Biochemist: A helical threonine on the target takes hydrogen bonds from both antibody chains in the starting model. What are the molecules?

The target, a DUF4440 domain-containing protein from Actinomycetes, or perhaps one domain of it: MDVETLVLRLYAALGTGDEETLLAVLHPKFVGHFAEGMPVGAGRADGPGAARDHWWEIGAAYSARPIVEEIVPCLDGRLLVRGRYRGTRRSDGRPLDAAFTHLWNASDGRLTQLHQLTDTALW

The starting antibody Fv: VH: EVQLVQSGAEVKKPGSSVKVSCKASGYTYKIEIIHWVRQAPGQGLEWIGYIILGFDIAKYAQKFQGRVTLTSDKSTSTAYMELSSLRSEDTAVYYCARMIFQEYYIDVWGQGTTVTVSS VL: DIQMTQSPSSLSASVGDRVTITCRASEHIGNDLSWYQQKPGKVPKLLIYNAKILLEGVPSRFSGSGSGTDFTLTISSLQPEDVATYYCQHIYRPPYTFGQGTRLEIK

Backbone model:
Amino acid sequence: MDVETLVLRLYAALGTGDEETLLAVLHPKFVGHFAEGMPVGAGRADGPGAARDHWWEIGAAYSARPIVEEIVPCLDGRLLVRGRYRGTRRSDGRPLDAAFTHLWNASDGRLTQLHQLTDTALW
Amino acid sequence: EVQLVQSGAEVKKPGSSVKVSCKASGYTYKIEIIHWVRQAPGQGLEWIGYIILGFDIAKYAQKFQGRVTLTSDKSTSTAYMELSSLRSEDTAVYYCARMIFQEYYIDVWGQGTTVTVSS
Amino acid sequence: DIQMTQSPSSLSASVGDRVTITCRASEHIGNDLSWYQQKPGKVPKLLIYNAKILLEGVPSRFSGSGSGTDFTLTISSLQPEDVATYYCQHIYRPPYTFGQGTRLEIK
Repeated sequence: MDVETLVLRLYAALGTGDEETLLAVLHPKFVGHFAEGMPVGAGRADGPGAARDHWWEIGAAYSARPIVEEIVPCLDGRLLVRGRYRGTRRSDGRPLDAAFTHLWNASDGRLTQLHQLTDTALW
Repeated sequence: EVQLVQSGAEVKKPGSSVKVSCKASGYTYKIEIIHWVRQAPGQGLEWIGYIILGFDIAKYAQKFQGRVTLTSDKSTSTAYMELSSLRSEDTAVYYCARMIFQEYYIDVWGQGTTVTVSS
Repeated sequence: DIQMTQSPSSLSASVGDRVTITCRASEHIGNDLSWYQQKPGKVPKLLIYNAKILLEGVPSRFSGSGSGTDFTLTISSLQPEDVATYYCQHIYRPPYTFGQGTRLEIK
């Protein structure tokens, strides 16, 4: 399964709340670098369980989905995704429409690393 | 503009299987979610499952696990629902419905496919 | 699995009445709740998503409220064309279960 297919399966899992699929696409040694300025779920996550906890913490505060705008395959096999998190803050319904960039690594048919940048001031 | 067109009505005997198709037309996204919902005569809406078009990702209500299989064909934008070991209580109208991933709500319903299971 | 319980199962009301239908989730679902209207012989139609957001083209007499586990659909002034069965559905995580429905009649 190529890196683009893994990433799209992960985004679908995040958007549908599908924990089983989310954990299935993550390598046991996955490392997530969630943008440091995030109001929740910021920072480094070591392993699939910690990464899930970061994403679920974000999902508890925001009803939002990663909307892909551009996919750029890198020469070294990594995948750069440019898009927007679109949705609402659950506490008050305030609109969220924040740009993101995700840099993904994959090995052995699973995702091994995420570097996330997003416009955290909009969260 | 999106339309969902389902295959025609089916009359089946108990113990057989039925396969209903649902073809999406119009604008599509990289992630497309097709839900399957049924409604027995005089009864409420019952969620069967969903499939993400072009991916082998399907989820099912526990009641249907083992009897229903959801598949898709990305080249034709078509989702399929197959229900096996049919019983009389499976008599219902079967709907497909598309969820807009961006807005996360179901925006389009198919016209429904009546499946009648009788001996 | 998350269970959705609607009440009442049916009700009758007069034209112009304020009608309230409730939906309770067995678990916290945030605001991931949709309301549907189904008129006799018709396919279901989305009215409200994200618990409170009215779909474009739906009359403003319909409104939604609530979050977490308790949700309400309100019709501020019932009209004859509102005769239908109403369903809630959560879309928090699979399986995406429906409430059992509320049948609304004019009388």

Structural biologist: That is Thr16. Nothing here has been made or assayed, so all structures and binding effects are predictions. Binder residues carry H: or L: for heavy or light chain, numbered sequentially along each; unprefixed residues are the target's. The heavy chain covers the helix around Ala12 and the strand bearing Arg65 and Ile67, while the light chain reaches loop residues Ser63 and Arg90.

Biochemist: How does the trial of H:I33L in CDR-H1 fare?

Structural biologist: It is superior to the start by the score and is carried forward. Either side chain only grazes Thr16, and H:Tyr104 loses its packing against Gly15, so the contacts don't explain the gain.

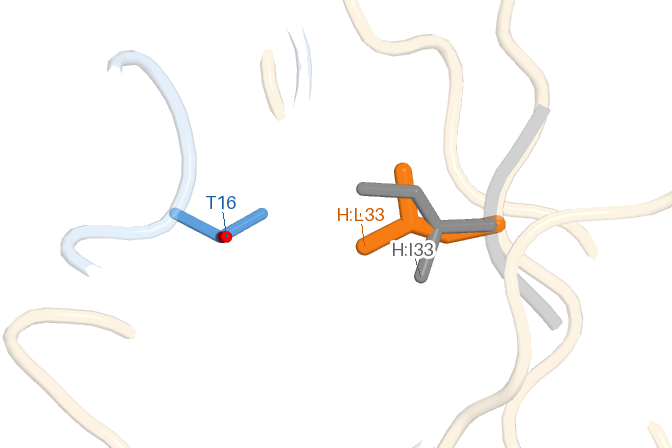
H:I33L beside Thr16, with the old side chain gray, the new one orange and target residues blue. Here and below, any dashes link polar atoms that lie close in one sampled model; a bond that most other predictions lack is treated as absent in the text.

Biochemist: What about L:G30Y in CDR-L1?

Structural biologist: That is computed to be strongly unfavorable. The glycine has no consistent target contact, and with tyrosine the complex cannot be placed reliably. This design may accommodate the ring poorly.

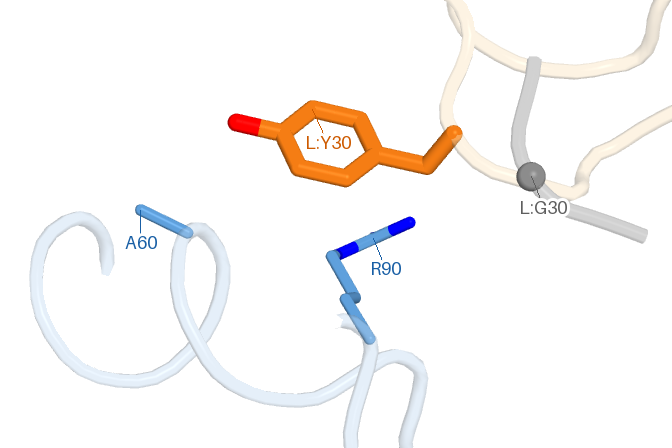
L:G30Y with target Ala60 and Arg90.

Biochemist: And H:I57L + H:F101L + H:Q102E + L:D32F, across CDR-H2, CDR-H3 and CDR-L1?

Structural biologist: Far inferior by the score, with no dependable pose. Beforehand, H:Ile57 packs against Arg9 and Thr21; H:Phe101 against Ala12, Gly15, Arg65 and Ile67; and H:Gln102 against Ile67. L:Asp32 brushes Ser63 and Arg90. With everything changed together, no single mutation can be blamed.

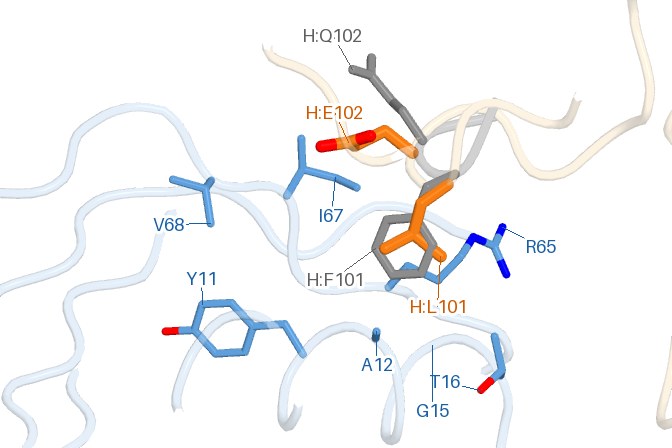
H:F101L and H:Q102E laid onto the earlier pose, with target residues including Ala12, Arg65 and Ile67.

Biochemist: What does L:D32S do alone?

Structural biologist: It is computed to be very unfavorable. The aspartate's contacts with Ser63 and Arg90 are marginal here, yet serine leaves the binding mode uncertain. I infer that negative charge near Arg90 helps even without a steady salt bridge.

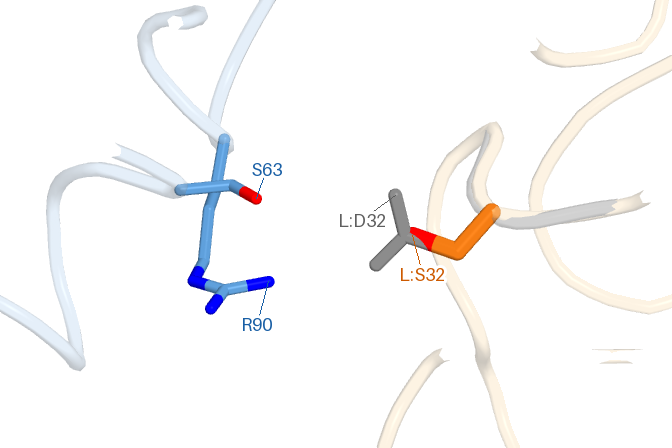
L:D32S laid onto the earlier pose, with target Ser63 and Arg90.

Biochemist: How about H:Y50L in CDR-H2?

Structural biologist: The variant is much inferior by the score. Tyrosine both packs against Thr16 and hydrogen-bonds to it. Leucine is shorter and has no hydroxyl, which may be why no convincing pose emerges.

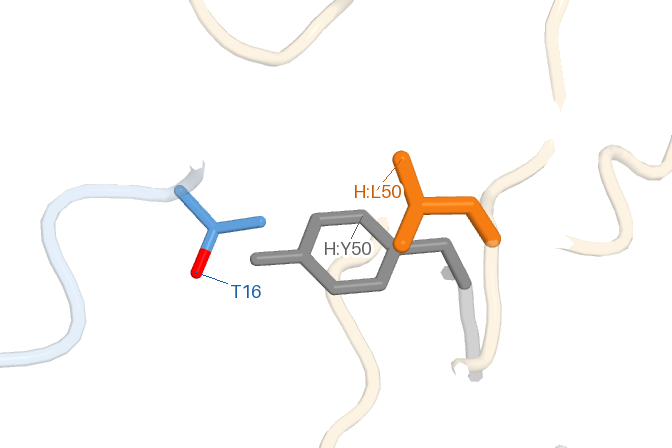
H:Y50L with target Thr16.

Biochemist: And H:L33N, back in CDR-H1?

Structural biologist: This is computed to be highly unfavorable. Leucine hardly reaches Thr16, but the similarly sized, polar asparagine leaves the complex without a trustworthy pose. Perhaps a hydrophobic side chain here supports the binder's own loops.

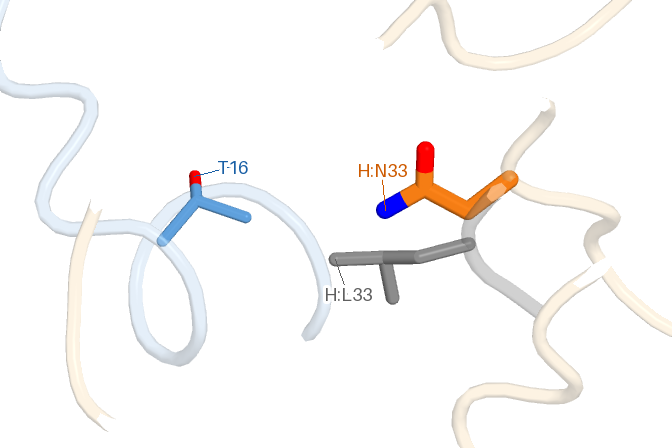
H:L33N with target Thr16.

Biochemist: What happens with H:F55L in CDR-H2?

Structural biologist: It is computed to be favorable and joins H:I33L in the best design so far. Phenylalanine lies against Thr5, Leu8 and Arg9. Leucine gives up Thr5, keeps the others and adds a backbone hydrogen bond to Arg9. Elsewhere H:Tyr104 leaves Thr16, but L:Asn31 bonds to Arg90, L:Arg93 packs against Gly17, and L:Tyr96 bonds to the Thr16 backbone. The smaller side chain may let both chains settle better.

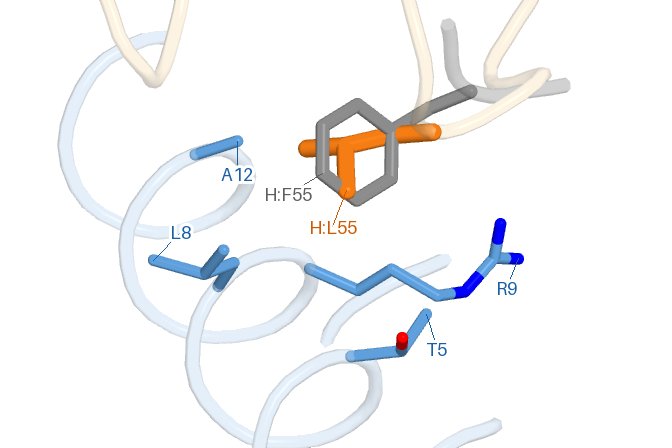
H:F55L with target Thr5, Leu8, Arg9 and Ala12.

Biochemist: What of L:N31H in CDR-L1?

Structural biologist: The score is about level, so asparagine stays. Histidine forfeits the Arg90 hydrogen bond and finds no lasting partner. H:Tyr50 also loses Thr16 and L:Asp32 its bond to Ser63, while H:Ile31 gains packing against Leu8 and Tyr11, possibly in compensation.

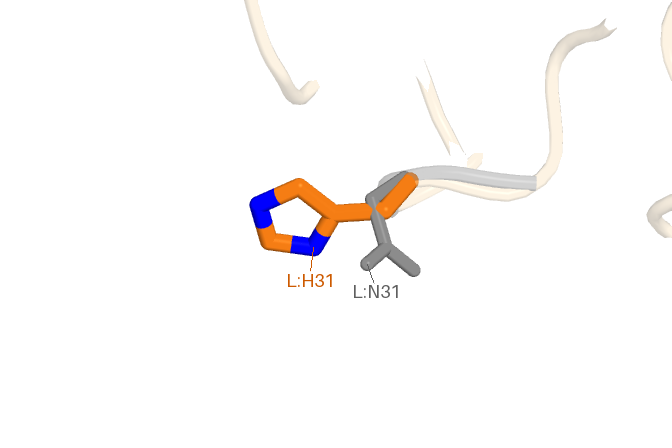
L:N31H, with the old binder laid onto the new pose and no target residue near enough to draw.

Biochemist: And H:K30G in CDR-H1?

Structural biologist: By the score it is far inferior. Lysine forms a salt bridge with Glu4 and packs against Ile71. Glycine does neither, and the bond from L:Asn31 to Arg90 also disappears. Lost contacts may contribute, as may a more flexible loop.

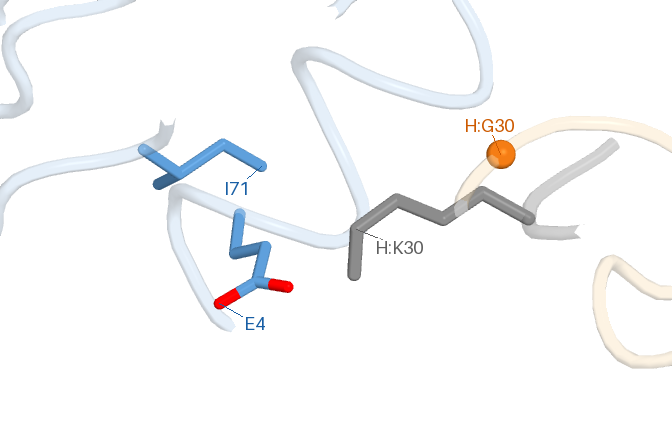
H:K30G with target Glu4 and Ile71.

Biochemist: How does H:L33Q + H:I52V + H:F101A + L:R93G fare, spanning the heavy CDRs and CDR-L3?

Structural biologist: The combination is computed to be strongly unfavorable, and its pose is unresolved. H:Leu33 and H:Ile52 only skim Thr16 and Ala12, respectively, and L:Arg93 rests on Gly17. H:Phe101 spans Tyr11, Ala12, Gly15, Arg65, Pro66 and Ile67, a surface alanine could not cover. That is a plausible cost, but this trial doesn't isolate it.

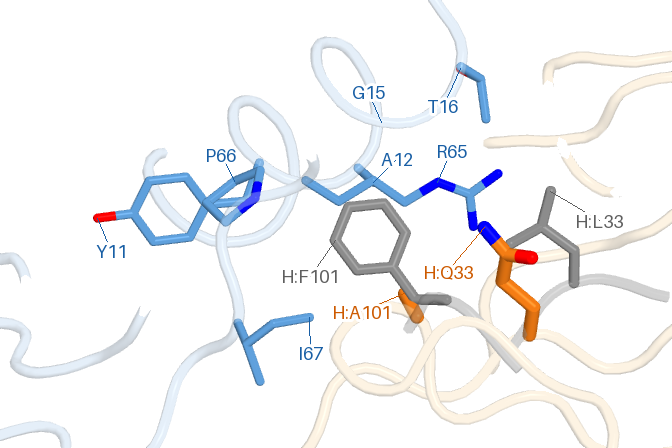
H:F101A and H:L33Q with target residues including Tyr11, Thr16, Arg65 and Ile67.

Biochemist: What about H:F101I by itself, in CDR-H3?

Structural biologist: It is inferior by the score. Isoleucine retains Ala12 and Gly15 but loses Tyr11, Arg65, Pro66 and Ile67, along with the backbone hydrogen bond to Arg65. H:Ile31 picks up Leu8. Hydrophobicity alone seems insufficient: the broad ring apparently bridges helix and strand.

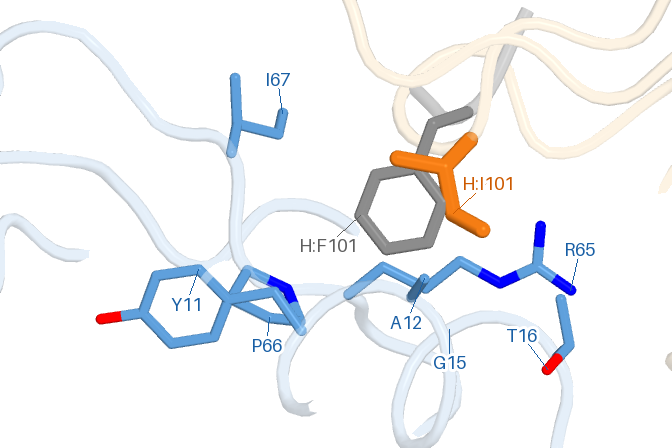
H:F101I with target residues including Ala12, Gly15, Arg65 and Ile67.

Biochemist: And H:Y50R in CDR-H2?

Structural biologist: That mutation is computed to be unfavorable. The binder adopts a different pose, where arginine makes a salt bridge with Asp2 and a hydrogen bond to Thr5 in place of tyrosine's hold on Thr16. Taken with the leucine result, this suggests that the ring and hydroxyl suit the original site.

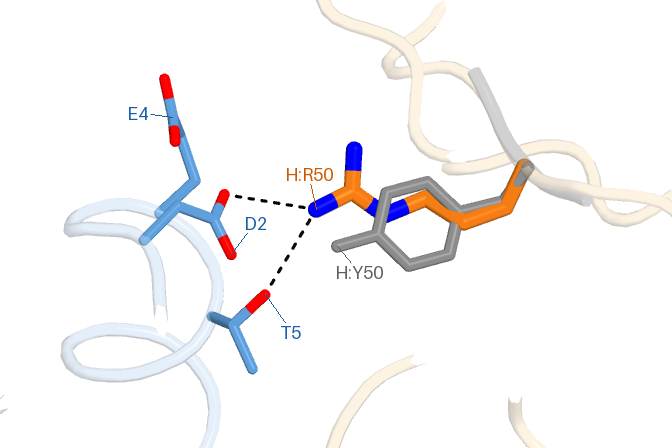
H:Y50R with target Asp2, Glu4 and Thr5, the old binder laid onto the new pose.

Biochemist: What does L:G30Y do in the present design?

Structural biologist: Now it is superior by the score and is kept. Glycine scarcely meets Arg90, whereas tyrosine packs against both Arg90 and Ala60. H:Lys30 gains Leu8, and L:Asp32 loses its Ser63 bond. Only H:F55L separates this from the earlier attempt, so that mutation may seat the binder where the ring can be useful.

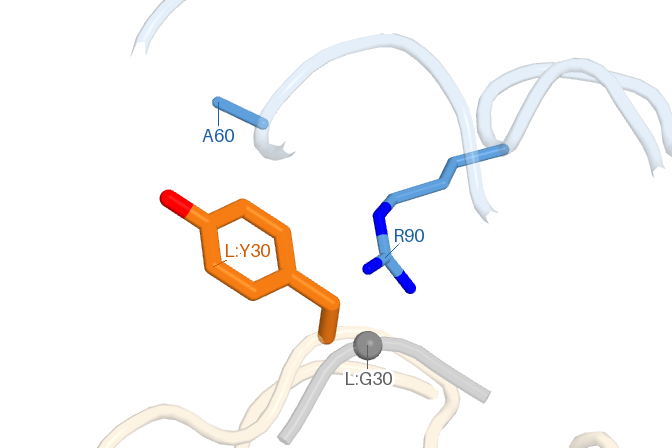
L:G30Y with target Ala60 and Arg90.

Biochemist: And H:G54L + H:I57L + H:Q102E + H:Y104G, in CDR-H2 and CDR-H3?

Structural biologist: Together they are computed to be favorable, and all enter the best design so far. Position H:54 has no steady contact either way, and H:Leu57 keeps isoleucine's packing against Arg9 and Thr21. H:Glu102 still touches Ile67 and adds a salt bridge to Arg86.

There are losses too. H:Tyr104 lies along Ser63, Ala64, Arg65 and Gly87 and bonds to the backbones of Arg65 and Arg86; glycine merely brushes Arg65. H:Lys30 loses Glu4 and Leu8, and H:Ile31 loses Ala12. The new charge pair may outweigh this, but no mutation can be credited alone. H:I57L and H:Q102E also appear in an earlier, unfavorable combination, so a group's result need not describe each member.

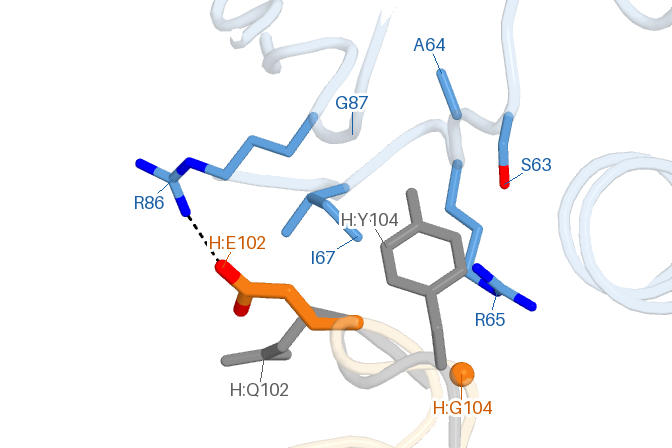
H:Y104G and H:Q102E with target residues including Arg65, Ile67 and Arg86.

Biochemist: How does H:D56Y in CDR-H2 compare?

Structural biologist: It is computed to be roughly neutral and is not adopted. Both residues make only glancing contact with Arg9. H:Lys30 regains Glu4 and packs against Leu8 and Ile71 without evident benefit, so those contacts may not fully explain its earlier importance.

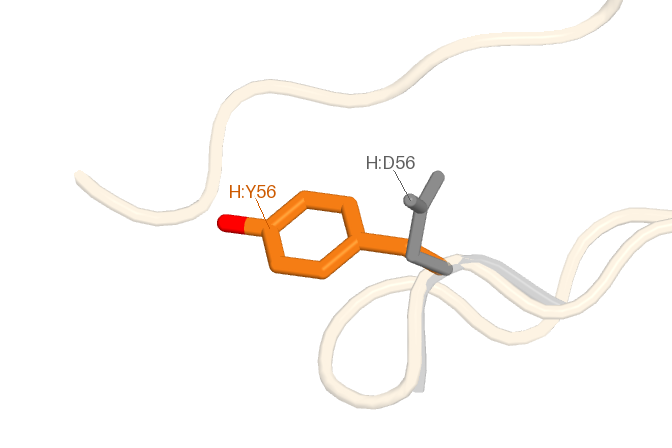
H:D56Y, with no target residue near enough to draw.

Biochemist: And L:Y30F in CDR-L1?

Structural biologist: The two are essentially tied by the score, and tyrosine remains. Phenylalanine packs against Ala60 and Arg90 just as tyrosine does, suggesting that the ring matters and the hydroxyl adds little.

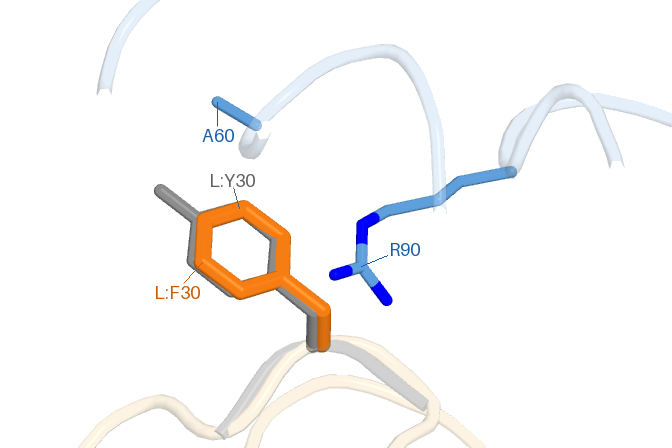
L:Y30F with target Ala60 and Arg90.

Biochemist: Which design is best overall?

Structural biologist: The one with H:I33L + H:G54L + H:F55L + H:I57L + H:Q102E + H:Y104G + L:G30Y. It is far superior to the start by the score, with a confidently predicted interface.

Its sequence: VH: EVQLVQSGAEVKKPGSSVKVSCKASGYTYKIELIHWVRQAPGQGLEWIGYIILLLDLAKYAQKFQGRVTLTSDKSTSTAYMELSSLRSEDTAVYYCARMIFEEGYIDVWGQGTTVTVSS VL: DIQMTQSPSSLSASVGDRVTITCRASEHIYNDLSWYQQKPGKVPKLLIYNAKILLEGVPSRFSGSGSGTDFTLTISSLQPEDVATYYCQHIYRPPYTFGQGTRLEIK

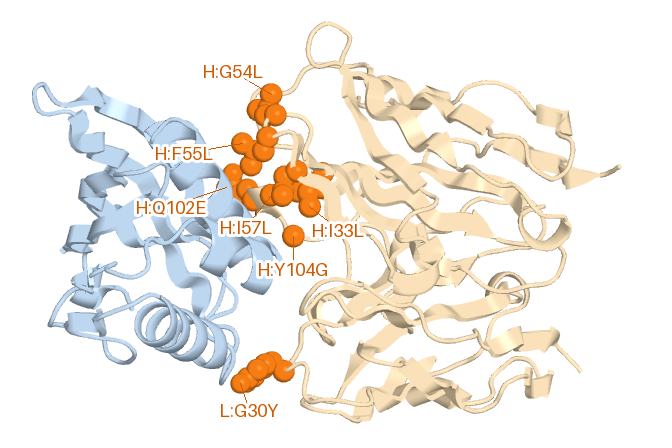
The final complex, target pale blue and binder pale orange, with side chains that differ from the start as orange spheres.

Biochemist: So what does this target want from a binder?

Structural biologist: The predictions favor an aromatic ring at H:101 between the Ala12 helix and the Arg65 strand, and hydrogen bonds to Thr16 from H:Tyr50 and L:Tyr96. Leucine at H:55 suits Leu8 and Arg9, with H:Leu57 alongside. Around Arg90 they favor L:Asp32 and, once H:Leu55 is present, a ring at L:30.

Complementary charges complete the modelled interface: H:Lys59 meets Asp18 and Glu20, and H:Glu102 meets Arg86, though neither is tested alone.

They argue against trading H:Phe101 for a smaller aliphatic residue, replacing H:Tyr50 with leucine or arginine, putting glycine at H:30, removing the charge at L:32, or making H:33 polar, however little that position touches the target.